The target is a bacterial acylphosphatase: MRTYQADVDGRVQGVCFRAWTREVARMLGVRGYVRNRADGRVRVVAQGDEQALERLARELRRGAPLARVSEVREEYIESEEVFKNFEVRY

The starting nanobody, numbered sequentially rather than by an antibody scheme, is: QVQLQESGGGLVQAGGSLRLSCAASGSISRFNVLGWYRQAPGKQRELVAVIFYGNAHYADSVKGRFTISRDNAKNTVYLQMDSLRPEDTAVYYCNARLTVLSDESYWGQGTQVTVSS

Co-folded model of the target and the binder:
């Protein structure tokens, strides 16, 4: 399954970024997950229509209202995991 | 279309409290993102507190001191500000958005809060 993967850097933890990402993903019909990384970044993994993923990528660069995004490193990967919803992972 | 009007700002001594109100010209029950921003002279505007799909979230600088709430019956959003500090001095703006993806957002005109030491 072609899968979007991003690592979002900046002031992105403790600022409702994961909850915000879930709501964006739900509205776009995107499946996957978002989680905090130990290094202070936020990992987003997503599957969905190309247009929906492009919109998600733009929203991640803008960031949640309390966040300050400095960089988004993104790529498409092949994954055997298929997501049926979008969740916050801890 | 909704118009927002802030009130409740003023001059207060450090350690004091203020309650800001944001009155809307129409129903706010449809808005999933309701927030308070502030802008101090020479600084970028920053989000202070937000009710985000029913849950309140706060900037680290105000956690434990500020409380955001809404009263849908009165079409009003509040910001209770306790233990005020001089660095809280700013113009405070109310903002409303229907969803996280809405390009349309509604802003008030702002209310000045000045905290003297």
């Amino acid at each position: 399954m072609r899968t979007y993967q991003a690592d979002v850097d900046g002031r992105v933890q403790g600022v409702c970024f994961r909850a915000w990402t879930r709501e964006v993903a739900r509205m776009l019909g995107v499946r996957g997950y978002v989680r905090n990384r130990a290094d202070g970044r936020v990992r987003v993994v997503a599957q969905g229509d190309e247009q929906a993923l492009e919109r998600l990528a733009r929203e991640l660069r803008r960031g949640a209202p309390l966040a300050r995004v400095s960089e988004v490193r993104e790529e498409y990967i092949e994954s055997e995991e298929v997501f049926k919803n979008f969740e916050v992972r801890y | 279309q909704v118009q927002l009007q802030e009130s409740g700002g003023g001059l207060v001594q450090a350690g004091g409290s203020l309650r800001l109100s944001c009155a809307a010209s129409g129903s706010i029950s449809r808005f999933n993102v309701l927030g308070w921003y502030r802008q101090a002279p020479g600084k970028q505007r920053e989000l202070v507190a937000v009710i985000f799909y029913g849950n309140a979230h706060y900037a680290d600088s105000v956690k434990g001191r500020f409380t955001i709430s809404r009263d849908n019956a009165k079409n009003t959003v509040y910001l209770q500000m306790d233990s005020l500090r001089p660095e809280d001095t700013a113009v405070y703006y109310c903002n409303a958005r229907l969803t996280v993806l809405s390009d349309e957002s509604y802003w008030g005109q702002g209310t000045q809060v000045t905290v003297s030491s």

All structures and binding outcomes here are computed predictions, and none has been tested by experiment.

The first mutant, Asn55→Tyr in the binder's CDR2, is predicted to bind about as well as the starting nanobody. The asparagine has no stable partner, whereas the tyrosine rests on target Ala19 and hydrogen-bonds to target Arg22. Nearby, binder Phe52 trades target Glu23 for Cys16. With no net gain, the starting sequence remains the working design.

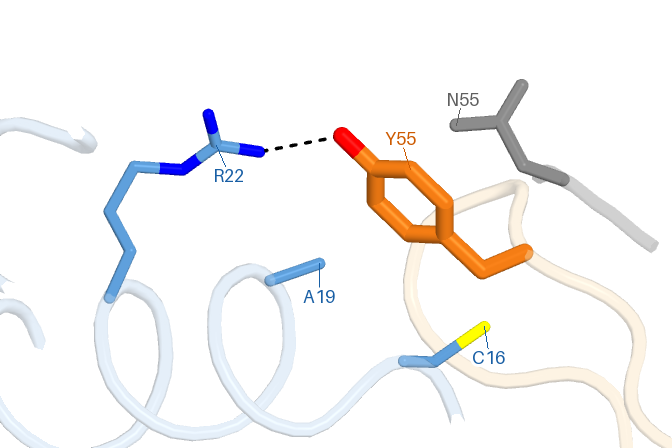
Asn55→Tyr near target Cys16, Ala19 and Arg22, with the old side chain gray, the new one orange and target residues blue. In every panel, a dashed line is a polar contact in that particular model; some don't hold up in repeat predictions, and the text doesn't count them.

With Phe52→Lys, computed binding goes down sharply. The phenylalanine lies against Ala19, Trp20 and Glu23 on a target helix, and the lysine mutant cannot be placed reliably. A charged group probably suits this largely nonpolar patch poorly, even with a glutamate nearby.

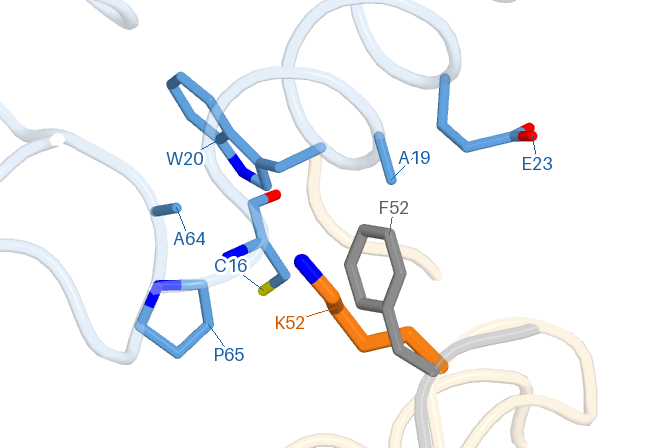
Phe52→Lys laid onto the working design's pose, near target Ala19, Trp20 and Glu23.

Ala59→Tyr leaves computed binding essentially unchanged. The alanine only grazes target Leu66, while the tyrosine reaches target Arg11, lying along it and forming a hydrogen bond. That bond may do little more than replace bonds to water, and the change is not kept.

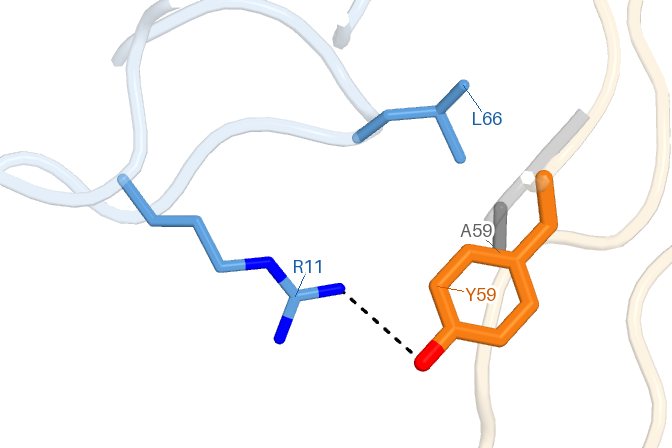
Ala59→Tyr with target Arg11 and Leu66.

In CDR3, Val100→Ile is expected to give a weaker binder. The valine nestles among target Trp20, Glu23 and Val24, with a backbone hydrogen bond to target Arg62. Isoleucine adds just one carbon, yet the mutant has no dependable binding mode, which suggests there is little spare room.

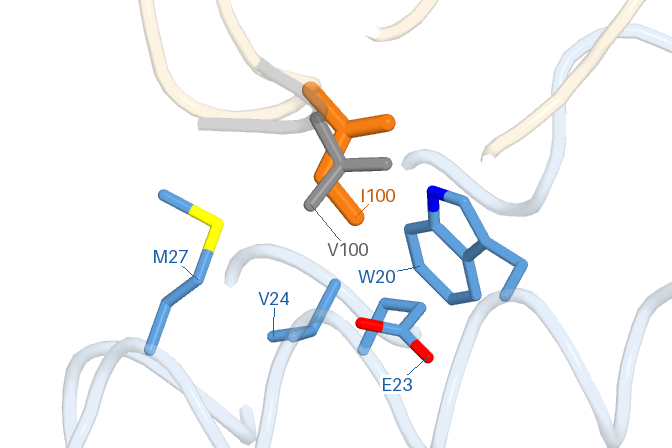
Val100→Ile among target Trp20, Glu23, Val24 and Met27.

The calculation is indifferent to Val50→Ile. The valine brushes target Leu66, and the longer isoleucine settles against Pro65 in the same target loop. This contact brings no evident advantage, so the working design keeps valine.

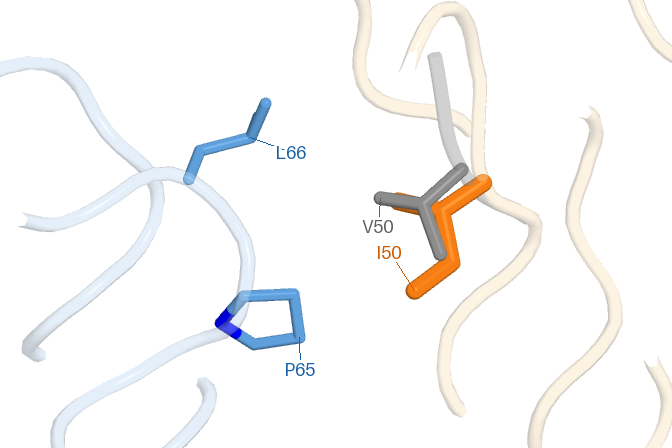
Val50→Ile beside target Pro65 and Leu66.

Phe52→Asp + Tyr58→Phe underperforms badly in silico, and no convincing complex emerges. Binder Tyr58 only skims target Leu66, so the likelier cause is at position 52, where an acid replaces the ring that covers target Ala19 and Trp20 and may repel target Glu23. The pair does not isolate either change.

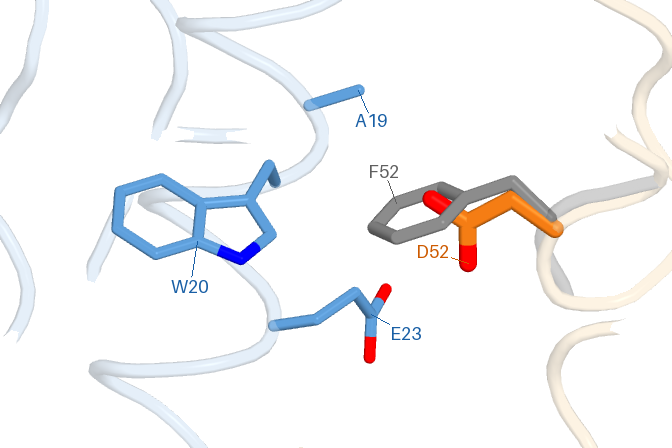
Phe52→Asp superimposed on the working design's pose, with target Ala19, Trp20 and Glu23.

Phe52→Tyr + Ala59→Phe is predicted to bind much like the working design and is set aside. The tyrosine retains target Ala19, Trp20 and Glu23, and the new phenylalanine meets target Val15. The nanobody also shifts: its Tyr37 reaches target Leu66, its Gln44 hydrogen-bonds to target Arg68, and its Leu47 leaves target Pro65 and Leu66 for Cys16, which binder His57 releases. Gains and losses appear to cancel.

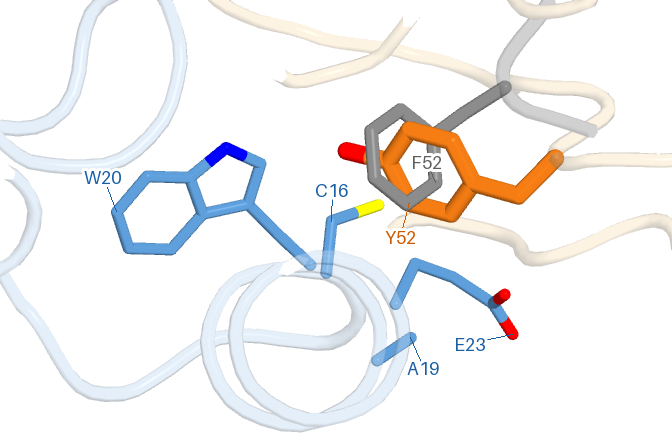
Phe52→Tyr against target Cys16, Ala19, Trp20 and Glu23.

Thr99→Glu + Val100→Lys is strongly disfavored by the calculation. Binder Thr99 normally leans on target Met27, and binder Val100 sits against target Trp20 and Val24. With both replaced, the nanobody's position becomes uncertain. Stripping water from charged groups to fit them onto this greasy surface is probably too costly, though either change could dominate.

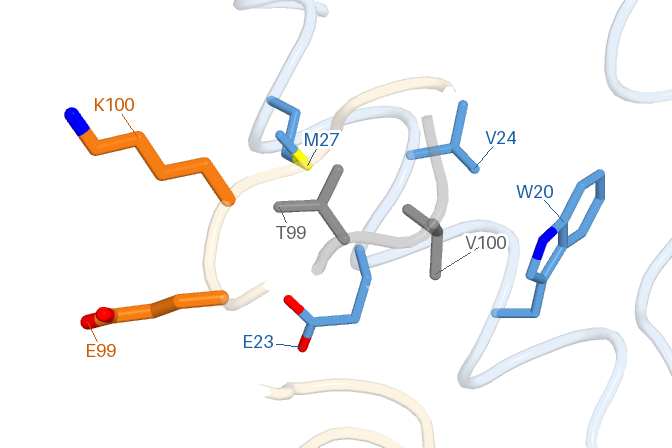
Thr99→Glu + Val100→Lys laid onto the working design's pose, by target Trp20, Glu23, Val24 and Met27.

Phe52→Gly is expected to make a much weaker binder. Glycine leaves no side chain to cover target Ala19, Trp20 and Glu23, and no trustworthy pose results. Since this change adds no charge, losing the nonpolar bulk seems damaging in itself, perhaps compounded by a looser backbone.

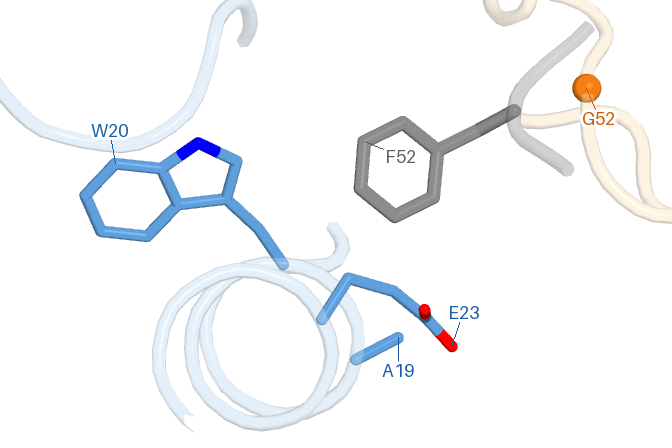
Phe52→Gly overlaid on the working design's pose, with target Ala19, Trp20 and Glu23.

For Val100→Arg + Leu101→Ile, computed binding goes down steeply. Binder Leu101 ordinarily spans target Val24, Met27, Leu28 and Glu59, next to the valine's site, but this mutant has no well-defined placement. Arginine is plausibly too long and polar to stand in for valine, and the isoleucine's different branching may also contribute.

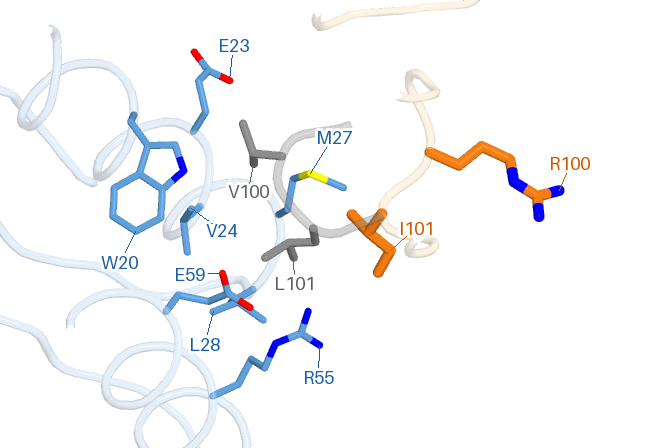
Val100→Arg + Leu101→Ile laid onto the working design's pose, near target Trp20, Val24, Met27, Leu28 and Glu59.

Tyr53→Gly is predicted to bind more tightly. The tyrosine lies against target Glu23, which glycine hardly reaches. The gains appear in CDR3, where binder Leu101 adds target Arg55 and binder Asp103 forms a salt bridge with target Arg62. Removing the ring may let that loop settle closer. This mutant becomes the working design.

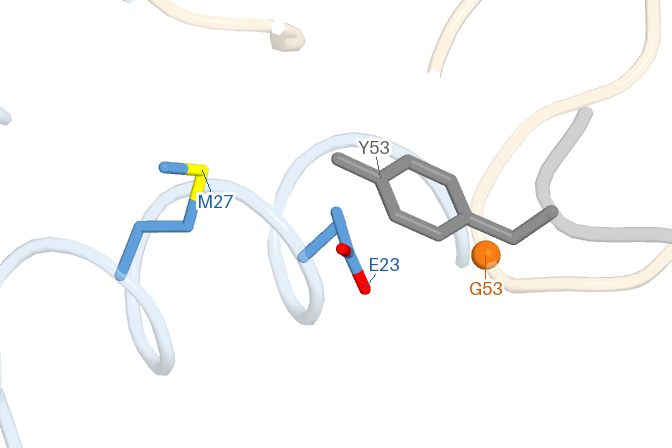
Tyr53→Gly beside target Glu23 and Met27.

Phe52→Leu + Tyr58→Glu outperforms that design in silico. Leucine covers target Ala19 and Trp20 as phenylalanine does, so an aromatic ring seems unnecessary. Position 58 stays marginal, grazing target Cys16 instead of Leu66. In the binder's framework, Gln44 now meets target Arg68, Glu46 forms a salt bridge with target Arg11, and Leu47 exchanges target Pro65 for Cys16. The benefit cannot be assigned to one change, and both are carried forward.

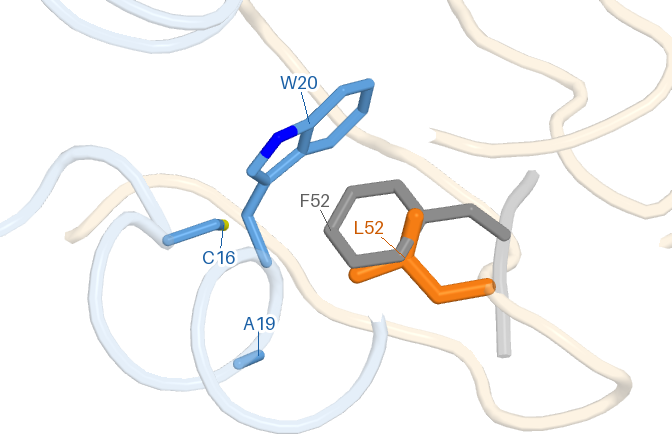
Phe52→Leu with target Cys16, Ala19 and Trp20.

Val50→Ile, made on this new background, is favored by the calculation and joins the working design. Here the valine already touches target Cys16, and isoleucine extends to target Trp20 as well, although binder Val33 loses its contact with that tryptophan. A previously neutral change now helps, presumably because the intervening changes alter what position 50 faces.

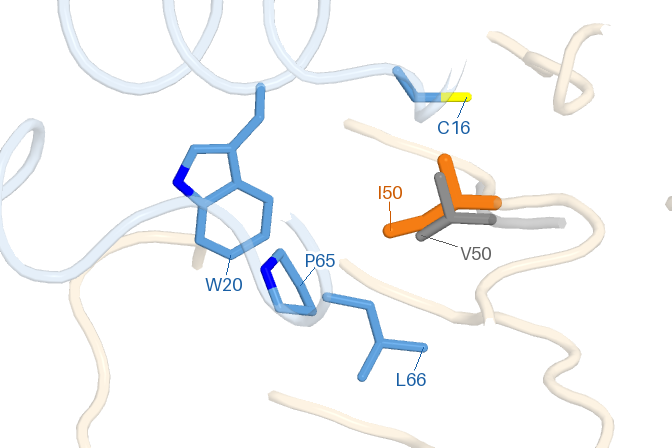
Val50→Ile among target Cys16, Trp20, Pro65 and Leu66.

His57→Phe is predicted to bind far more weakly. Both rings rest on target Cys16 and Ala19, so the contacts do not explain the loss. The histidine stays.

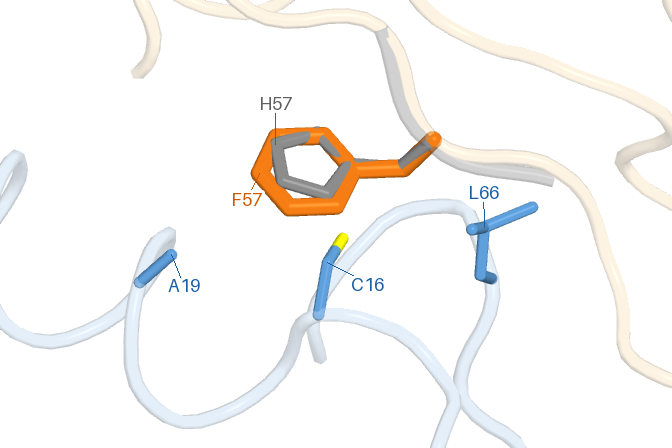
His57→Phe near target Cys16, Ala19 and Leu66, with the earlier binder laid onto the new pose.

Leu101→Gln underperforms by a wide margin in silico. In the working design, the leucine fits among target Val24, Met27, Leu28, Arg55 and Glu59, with a backbone hydrogen bond to that arginine. The glutamine mutant finds no reliable pose, probably because its polar amide is a poor match for a pocket lined with nonpolar groups.

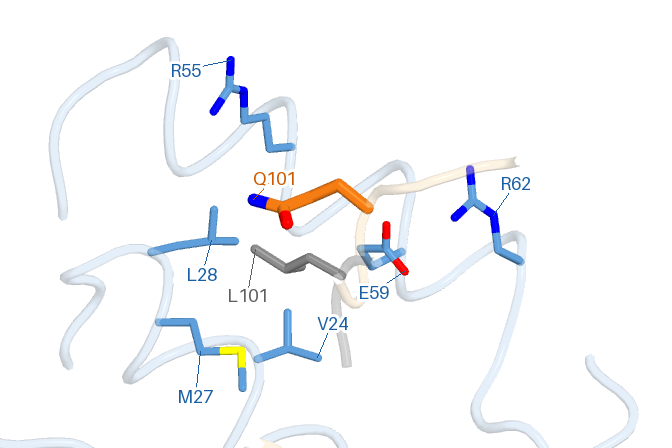
Leu101→Gln amid target Val24, Met27, Leu28, Arg55 and Glu59.

The calculation heavily disfavors Val100→Leu. Leucine touches the same target residues as valine, Trp20, Glu23, Val24 and Met27, but the backbone hydrogen bond to target Arg62 disappears. The larger side chain may push the loop out of position, consistent with the losses seen in the other mutants that enlarge this residue.

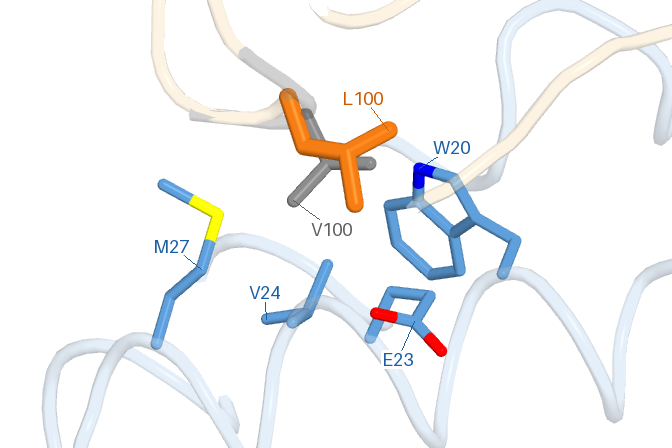
Val100→Leu against target Trp20, Glu23, Val24 and Met27.

With Leu101→Val, the nanobody is expected to be a far weaker binder. Valine keeps only target Glu59, giving up Val24, Met27, Leu28 and Arg55 along with the backbone hydrogen bond. Being nonpolar is apparently insufficient here without the reach to fill the pocket.

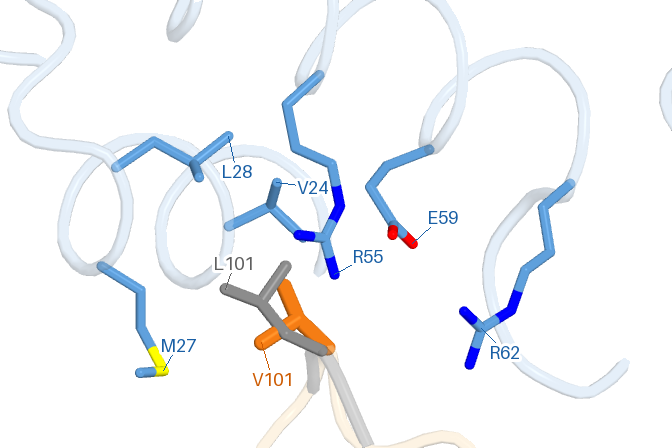
Leu101→Val with target Val24, Met27, Leu28, Arg55 and Glu59.

Computed binding holds steady with Glu58→Lys. Either side chain makes only glancing contact with target Cys16. This tolerance of a charge reversal suggests that the earlier paired gain does not depend on a negative charge at position 58. The working design retains glutamate.

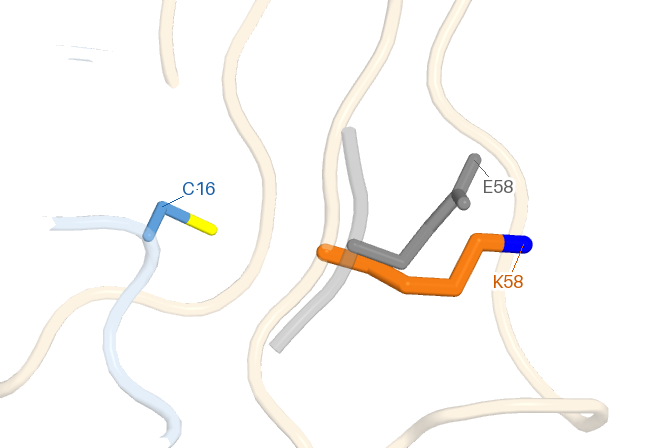
Glu58→Lys near target Cys16.

Gly53→Tyr, restoring the original residue, performs on a par with the working design in silico. The tyrosine regains fuller contact with target Glu23, while binder Leu101 no longer lies against target Arg55. Glycine is kept, but its earlier advantage seems to depend on the surrounding sequence.

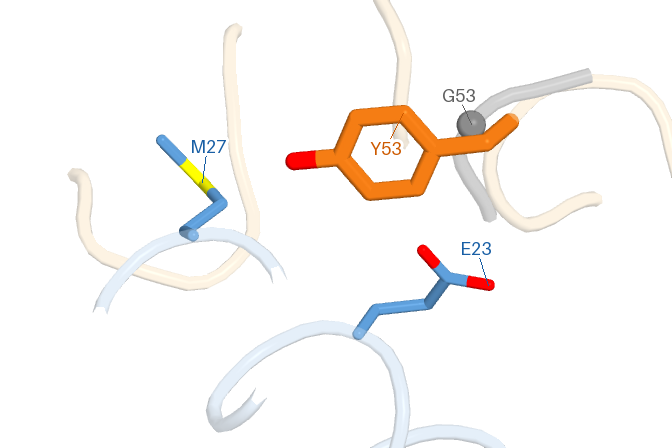
Gly53→Tyr next to target Glu23 and Met27.

The best design overall carries Val50→Ile + Phe52→Leu + Tyr53→Gly + Tyr58→Glu. It is predicted to bind far more tightly than the starting nanobody, with moderate confidence in the modelled interface.

Its sequence is: QVQLQESGGGLVQAGGSLRLSCAASGSISRFNVLGWYRQAPGKQRELVAIILGGNAHEADSVKGRFTISRDNAKNTVYLQMDSLRPEDTAVYYCNARLTVLSDESYWGQGTQVTVSS

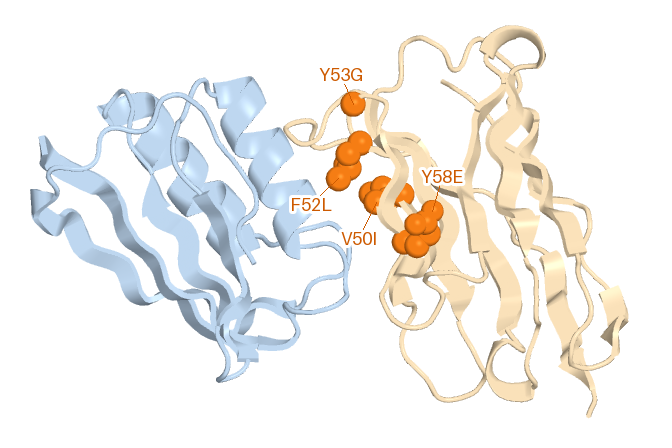
The final complex, with the target pale blue, the binder pale orange and side chains that differ from the start as orange spheres.

Against this target, the predictions favor nonpolar side chains of closely matched size on the helical surface. In the binder's CDR3, that means a compact valine at 100 against target Trp20 and Val24, and a longer leucine at 101 reaching target Met27 and Leu28, with their backbone hydrogen bonds to target Arg62 and Arg55 intact. In CDR2, it means leucine or an aromatic residue at 52 over target Ala19 and Trp20, histidine rather than phenylalanine at 57 and, in the final background, isoleucine at 50 against target Cys16 and Trp20.

Around this core, the favored model pairs target arginines with acidic or polar binder residues: Glu46 with target Arg11, Asp103 with target Arg62, and Gln44 with target Arg68. The binder's framework also covers target loops through its Tyr37, Leu47 and Asp60.

Extra contacts from binder positions 55 and 59 bring no clear computed benefit, the sign of the charge at 58 matters little, and the preference at 53 depends on context. The predictions argue against charge or glycine at 52, side chains larger than valine at 100, and a shorter or polar residue at 101.